Q: Which surface of the target does the binder cover?

A: The target is the ribosomal silencing factor RsfS from Lentisphaerota. An antibody Fv covers one face of its beta sheet, along with neighbouring loops and helices. All structures and outcomes here come from computation, not laboratory measurement.

Q: The target sequence is: MSVKKEETKKALQKLNPQELASLCAEIAEDRKAENIIQLRMTELSSLADYFVLCTGNSEPHIRAISERIARDVRERTGKHARSVEGTPESKWMVIDLGDVIVHILSPEMRELYQIESLWGDAPKVDAVKKLKKASSRKKKSETAG

The starting Fv is: VH: EVQLEQSGAELMKPGASVKISCKATGYDFTDYYIEWIKQRPGHSLEWIGEINPYSGDTYYNEKVKGKVTFTADASSNTAYMQLSSLTSEDSAVYYCARTRGTSNYWGQGTTLTVSS VL: DIELTQSPATLSVTPGDSVSLSCRASQSVSFLLHWYQQKSHESPRLLIKYFDLLSSGIPSRFSGSGSGTDFTLSINSVETEDFGVYFCQQLLQYPKTFGGGTKLDIK

Here is the predicted structure of the unmutated complex.
Amino acid sequence: MSVKKEETKKALQKLNPQELASLCAEIAEDRKAENIIQLRMTELSSLADYFVLCTGNSEPHIRAISERIARDVRERTGKHARSVEGTPESKWMVIDLGDVIVHILSPEMRELYQIESLWGDAPKVDAVKKLKKASSRKKKSETAG
Amino acid sequence: EVQLEQSGAELMKPGASVKISCKATGYDFTDYYIEWIKQRPGHSLEWIGEINPYSGDTYYNEKVKGKVTFTADASSNTAYMQLSSLTSEDSAVYYCARTRGTSNYWGQGTTLTVSS
Amino acid sequence: DIELTQSPATLSVTPGDSVSLSCRASQSVSFLLHWYQQKSHESPRLLIKYFDLLSSGIPSRFSGSGSGTDFTLSINSVETEDFGVYFCQQLLQYPKTFGGGTKLDIK
């Protein structure tokens, strides 16, 4: 039992950006984060390849999700977070893993910014989805506000 | 430790071409993108575009399409921006910046003056 | 292209005053907005990431707030070192446009 765990732990995984994003999402799910999505960001290119967004329901929950992701990614891949920013008290934490950025938000922060509506449908939005979003001319500022 | 050192000021005639360099030190050059920003005197910052030094892939602001060309040389850790067919509207300070994730570092700027 | 409108264009204050600088986007940029400070003869410096995350080394008197289309940079108790020009930038879509800037002058 413990020998197999040590051998598995020592076999660091080399993950591409999509695989790293999926690992972060798996860890978040294991920590009972809600509304977990992956957004493909490659057309922005200057930020990351993927965002992983999830919701924590309390300050301790946000902290637990953040700490587990940083720990398990390090243990399984050898990759250390370049930074961990924000606080559980601020209701928004960000883990910068280079090609992948993880956002952990309270329900209030998530609703306030309407993150999913900006990239359209499912977490597997590709370059076409970004272009479609950029070409959308549903400019609410004209009449409704 | 992270530094982006740009080439020196340029004084050019209309119609000429110029190449501005941005030498990176203190990090793995291919792990981050290099973006270019223009600032005319008394004006705001204008995003010109970016290059992925690993792949060579570029994205240009439509407003500068045909005006600028980005290249990168991983062997010298240097990114380049070439401006062609210079006019007085190209007189500005040009910045390179390293960006990715939550980090952002800027070069010192290169002043380009185009006058007849 | 997403337009960012900053106001006011110039703001003159006495050290110790608290101020707010506005950035309004022509369409929602969600949380993908950065704030920069540019002092005379210097490169821009990233102050705030993703509307409200302070960059390393930035004093806590700086803060961001806002949502979707309306963003605010606040400086609590302005110091003489804070004067300069402040720019916002959206990162949601190409081109990654900047606002026109707000010049903060010390009276």

How do we tell their residues apart?

A: Binder residues carry HC or LC, for heavy or light chain, and are numbered sequentially along each chain. Untagged residues are the target's.

Q: Round one pairs LC K49R with LC Y50D. Is the predicted binding stronger, weaker or unchanged?

A: Much weaker. In the starting design, framework residue LC Lys49 forms a salt bridge with Glu85, while LC Tyr50 in CDR-L2 lies against Leu47, Trp92 and His103. The variant has no reliable placement. Swapping a ring for a carboxylate in that largely nonpolar patch looks costly, but the mutations are not separated.

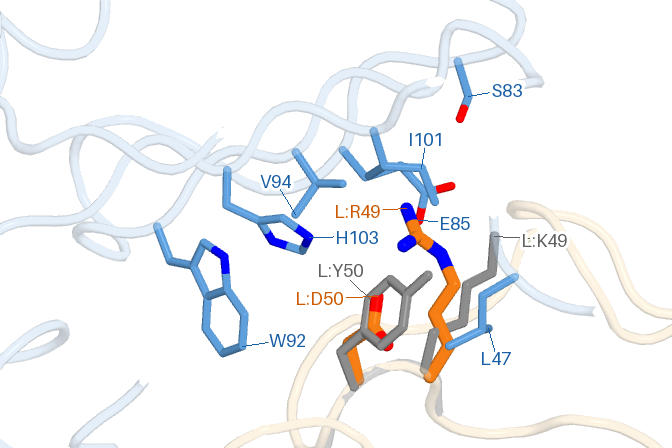
LC K49R and LC Y50D laid onto the earlier pose near Glu85, Trp92 and His103, with old side chains gray, new ones orange and target residues blue. Here and below, any dashes link polar atoms that lie close in one sampled model; a bond that most other predictions lack is treated as absent in the text.

Q: Does HC R100L weaken or strengthen modelled binding?

A: It weakens it sharply. HC Arg100, in CDR-H3, rests on Ala48 and forms salt bridges with Asp49 and Asp99. Leucine cannot pair with those acidic loop residues, which may be why no dependable complex emerges.

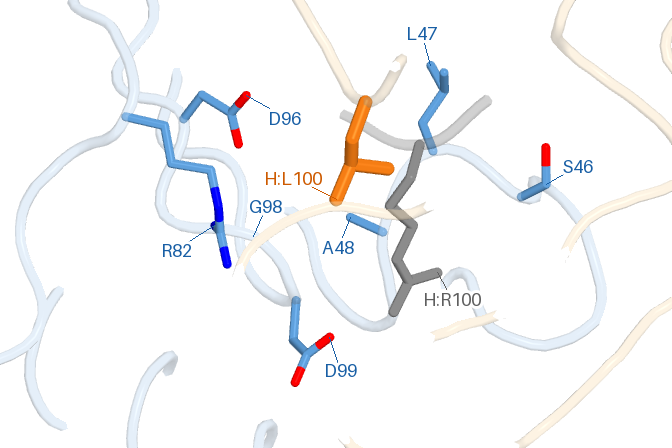
HC R100L near Ala48 and Asp99.

Q: Are HC T99I and LC D52P together expected to increase affinity?

A: Yes, a large increase is expected, and this becomes the working design. Neither original residue holds a steady contact. Now HC Ile99 in CDR-H3 grazes Ser46, and LC Pro52 in CDR-L2 nestles against Trp92 and Tyr113. Proline's nonpolar ring plausibly suits these aromatics better than a charge does, though either mutation could contribute.

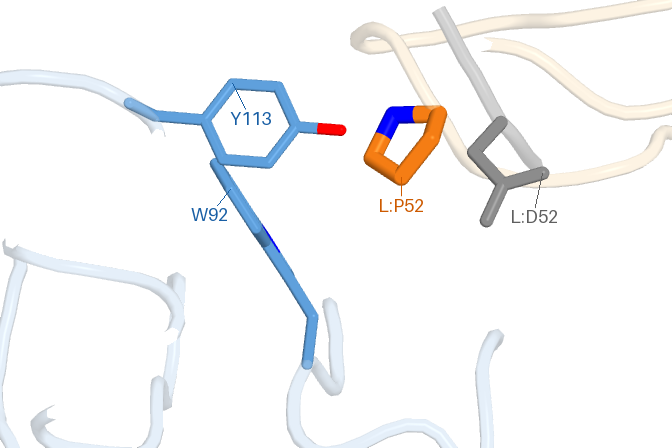
LC D52P beside Trp92 and Tyr113.

Q: Is HC T102L with LC F51Y worth pursuing for binding?

A: No, it is predicted to bind far worse, and its pose is uncertain. HC Thr102 in CDR-H3 hydrogen-bonds to Ser83, Glu85 and Asp96, while LC Phe51 in CDR-L2 touches Tyr113. Leucine lacks the hydroxyl that suits that polar patch, a likely cause, although the tyrosine may also matter.

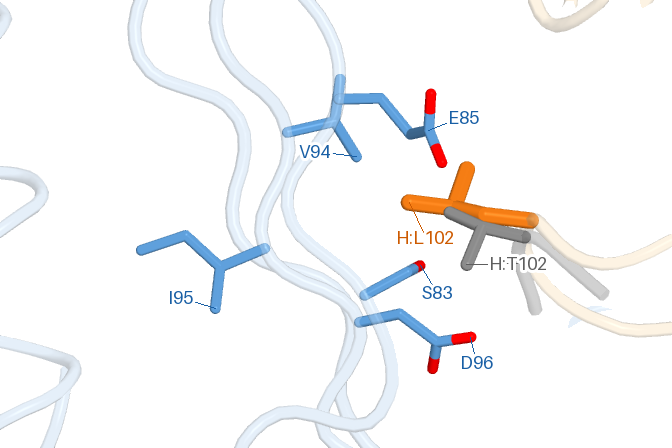
HC T102L near Ser83, Glu85 and Asp96.

Q: Where do the predictions put LC K49Y: stronger, weaker or unchanged?

A: Much weaker. Tyrosine still touches Glu85 but cannot make the lysine's salt bridge, and HC Thr102 loses a hydrogen bond and packing with Asp96. Contact alone apparently does not replace the charge pairing.

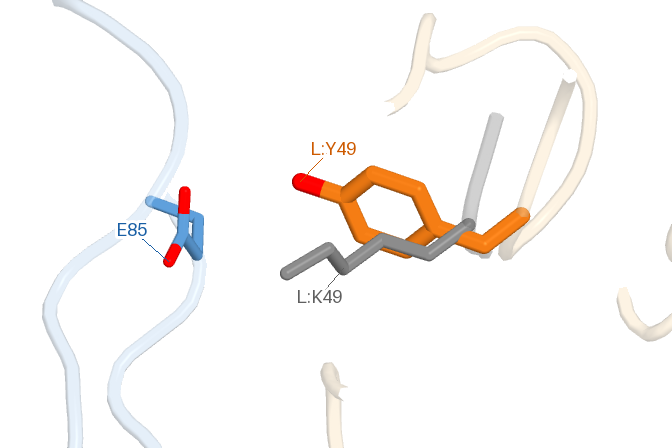
LC K49Y beside Glu85.

Q: Does HC R100W strengthen or weaken the predicted binding?

A: It weakens it greatly, leaving no trustworthy pose. In the working design, the arginine bonds to the Ser46 backbone and lies along Leu47 and Ala48, besides pairing with the aspartates. Tryptophan offers bulk but, like leucine, no charge.

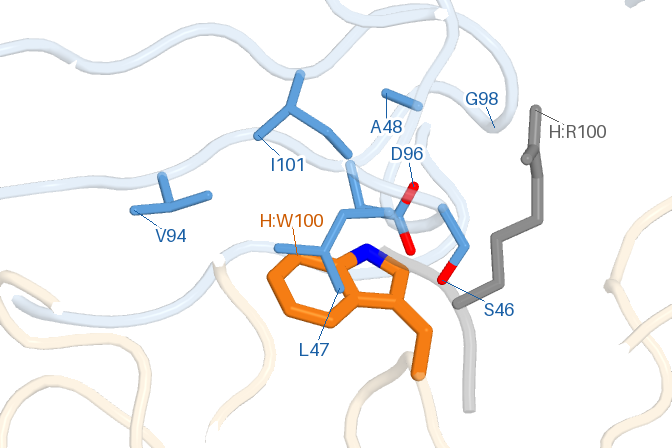
HC R100W near Ser46, Leu47 and Ala48.

Q: Should we expect higher affinity from HC I99G with LC Y94W?

A: No, a large decrease is expected. Glycine gives up the light touch of HC Ile99 on Ser46. In CDR-L3, LC Trp94 sits against Ser45 and Ser46, without the tyrosine's Leu44 contact or its hydrogen bonds to this loop's backbone. The pose shifts, and HC Asp31 loses its salt bridge to Arg82. A looser CDR-H3 or the larger ring could be responsible.

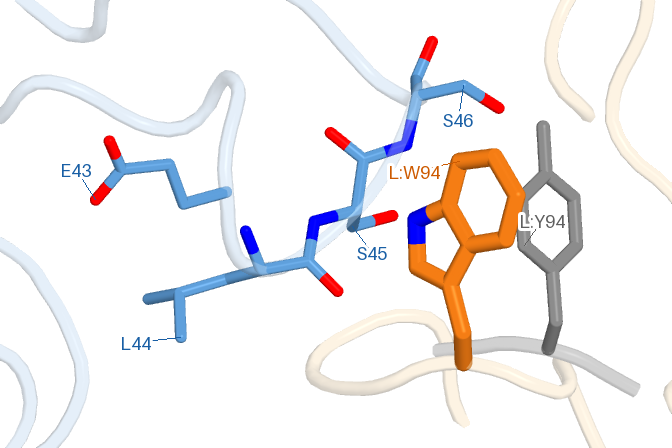
LC Y94W beside Leu44, Ser45 and Ser46.

Q: Is LC S28N worth pursuing?

A: Yes, it is predicted to bind better and is carried forward. LC Ser28 in CDR-L1 only brushes Leu118. Asparagine settles against that residue and hydrogen-bonds to Ser117, so its extra reach and polar amide seem to suit this helical edge.

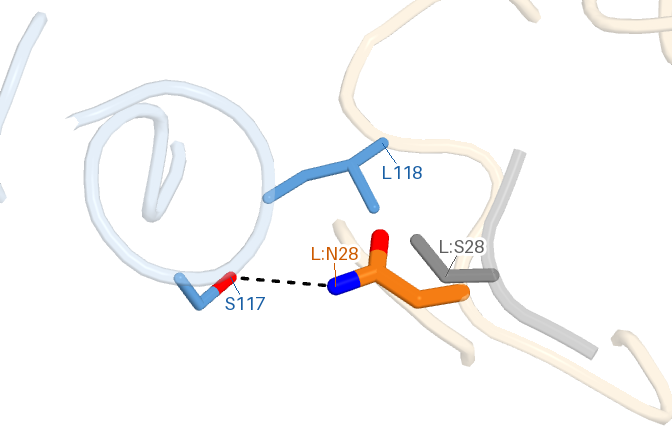
LC S28N beside Ser117 and Leu118.

Q: Sort HC R100P by its prediction: stronger binder, weaker binder or no change?

A: A much weaker binder. Proline merely skims Ser46, Leu47 and Arg82, and the salt bridges to Asp49 and Asp99 disappear. Leucine, tryptophan and proline differ widely in shape, so their shared lack of charge is the simplest explanation.

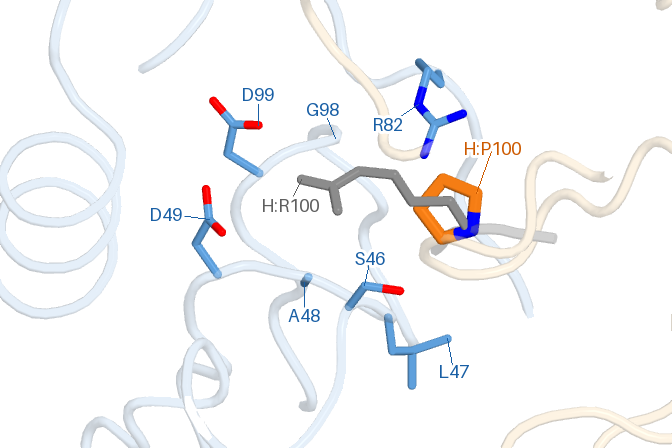
HC R100P near Leu47, Asp49 and Asp99.

Q: Does LC F31V weaken or strengthen computed binding?

A: It weakens it substantially. LC Phe31 in CDR-L1 fits among the target's Phe51, Leu53, Trp92, His103 and Ile115. Valine keeps Trp92 and Ile115 and picks up Tyr113, but loses the rest. It is probably too small to fill this hydrophobic pocket.

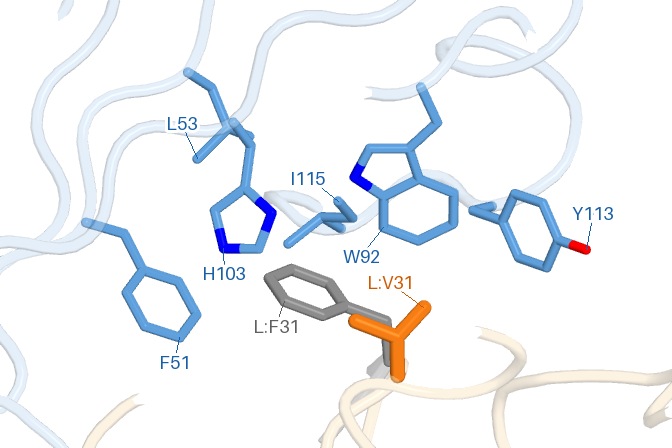
LC F31V among the target's Phe51, Leu53, Trp92 and His103.

Q: Is HC T58E with LC F51G expected to raise affinity?

A: Yes, an increase is expected, and both join the working design. HC position 58, in CDR-H2, makes no steady contact either way. LC Gly51 keeps only a trace of the phenylalanine's contact with Tyr113, but LC Phe31 now reaches Tyr113, LC Tyr50 meets the target's Phe51, and LC Leu53 meets Trp92. Removing the ring may let its neighbours settle, though neither mutation appears alone.

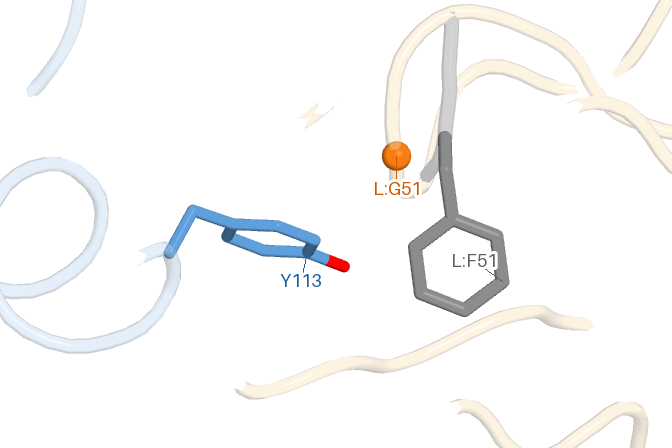
LC F51G beside Tyr113.

Q: Is HC R100L with LC F31L worth taking further?

A: No, modelled binding is far worse, with no settled pose. The mutations remove the arginine that pairs with Asp49 and Asp99 and the ring that fills the pocket by Trp92. HC R100L is already damaging by itself, so this says little about LC Leu31.

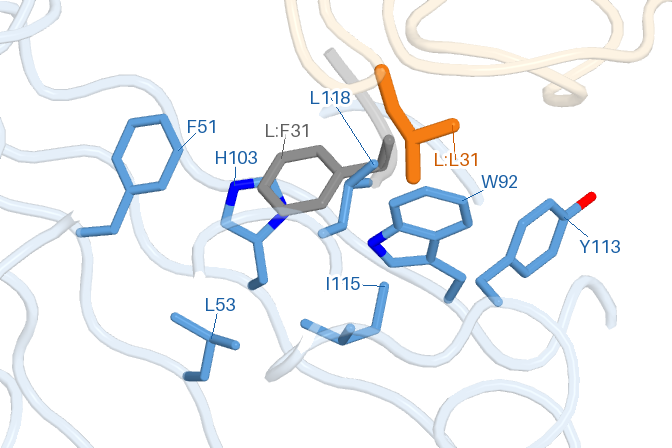
LC F31L near the target's Phe51, Trp92 and Ile115.

Q: Which bin does HC D57S fall into: stronger, weaker or no change?

A: Essentially no change is predicted, so the working design stays. Neither aspartate nor serine at this CDR-H2 position holds a steady contact, and some light-chain contacts rearrange without evident net effect.

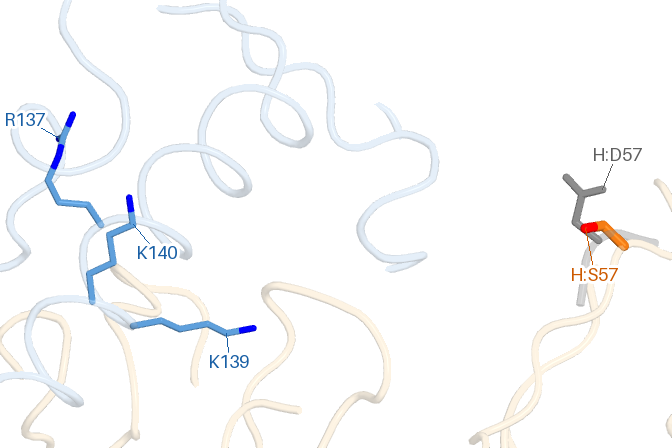
HC D57S with Arg137, Lys139 and Lys140.

Q: Does combining HC S55D with HC D57S weaken or strengthen binding?

A: Neither; the prediction holds about steady, and the pair is not kept. Both CDR-H2 positions lack lasting contacts before and after, so moving the negative charge between them seems to matter little.

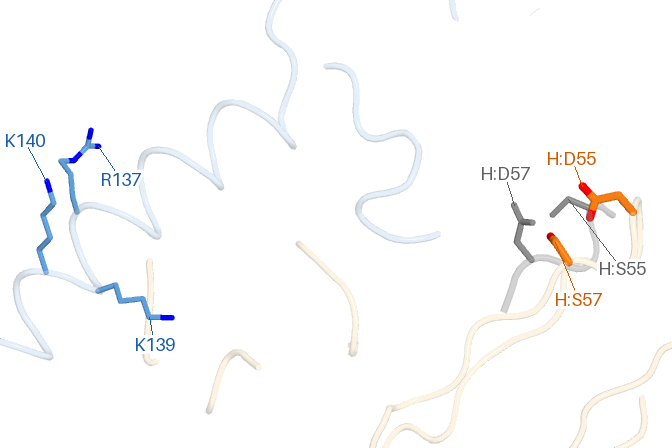
HC S55D and HC D57S with Arg137, Lys139 and Lys140.

Q: Is HC S55D with LC Y94K expected to increase affinity?

A: No, little change is expected, and the working design stands. HC Asp55 again finds no steady partner. LC Lys94 trades the tyrosine's packing against Leu44 for a backbone-to-backbone hydrogen bond with it, suggesting that a ring is not essential here.

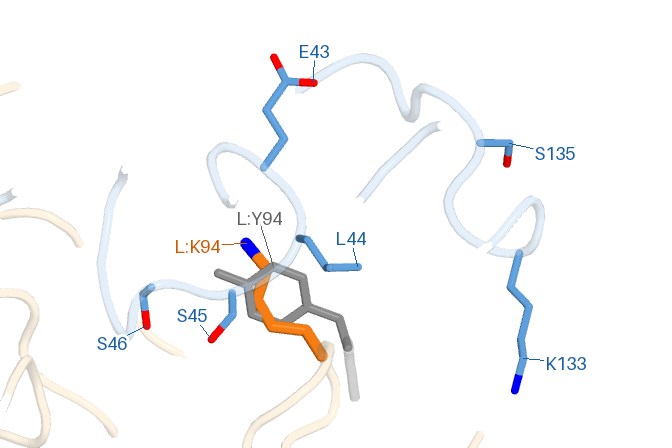
LC Y94K near Leu44, Ser45 and Ser46.

Q: Is LC P52D with LC Y94F worth pursuing?

A: No, it is predicted to bind far worse. LC Asp52 keeps the proline's contact with Trp92 but loses Tyr113, and the backbone hydrogen bond from LC Gly66 to Tyr113 also goes. LC Phe94 retains Leu44, adding a backbone bond to it and contact with Ser45. That points toward the loss of proline, without isolating it.

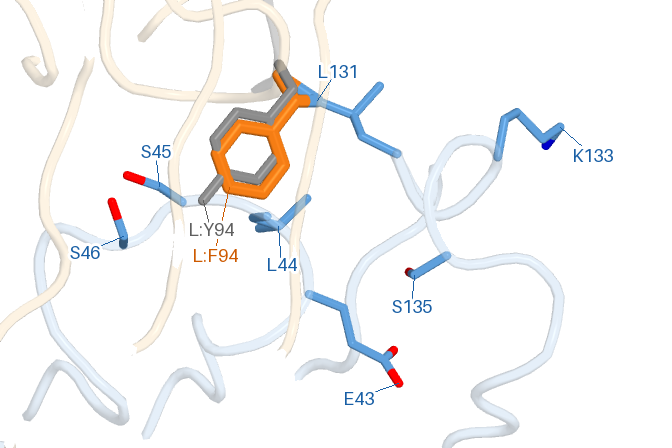
LC Y94F near Leu44, Ser45 and Ser46.

Q: Which design comes out best overall?

A: The one carrying HC T58E, HC T99I, LC S28N, LC F51G and LC D52P. It is predicted to bind far better than the starting Fv, with a confidently modelled interface.

Its sequence is: VH: EVQLEQSGAELMKPGASVKISCKATGYDFTDYYIEWIKQRPGHSLEWIGEINPYSGDEYYNEKVKGKVTFTADASSNTAYMQLSSLTSEDSAVYYCARIRGTSNYWGQGTTLTVSS VL: DIELTQSPATLSVTPGDSVSLSCRASQNVSFLLHWYQQKSHESPRLLIKYGPLLSSGIPSRFSGSGSGTDFTLSINSVETEDFGVYFCQQLLQYPKTFGGGTKLDIK

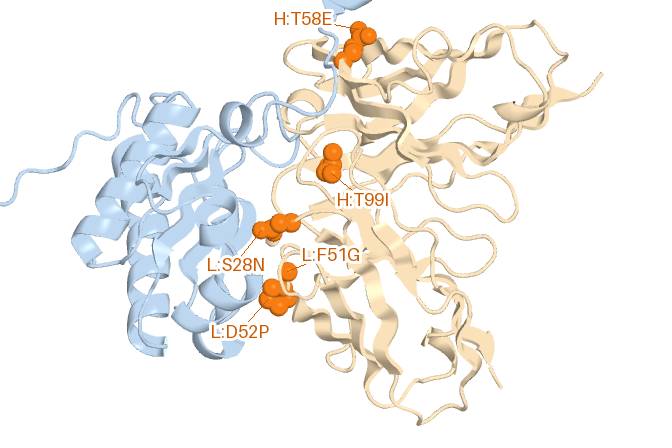
The whole final complex, with the target pale blue, the binder pale orange and side chains that differ from the start as orange spheres.

Q: What does this target want from a binder?

A: The predictions favor positive charges facing its acidic residues: HC Arg100 at Asp49 and Asp99, and LC Lys49 at Glu85. They favor a large aromatic side chain, LC Phe31, in the pocket by the target's Phe51, Trp92 and His103, and a modest polar one, LC Asn28, beside Leu118.

Evidence from paired mutations is less direct. It supports a small hydroxyl residue at HC 102, an aromatic at LC 50, and compact LC Gly51 and LC Pro52 near Tyr113, with HC Ile99 against Leu47. The CDR-H2 substitutions at HC 55 and 57 offer little.

The predictions argue against neutralizing either positive charge or shrinking LC Phe31 to valine and, more tentatively, against placing aspartate beside Trp92.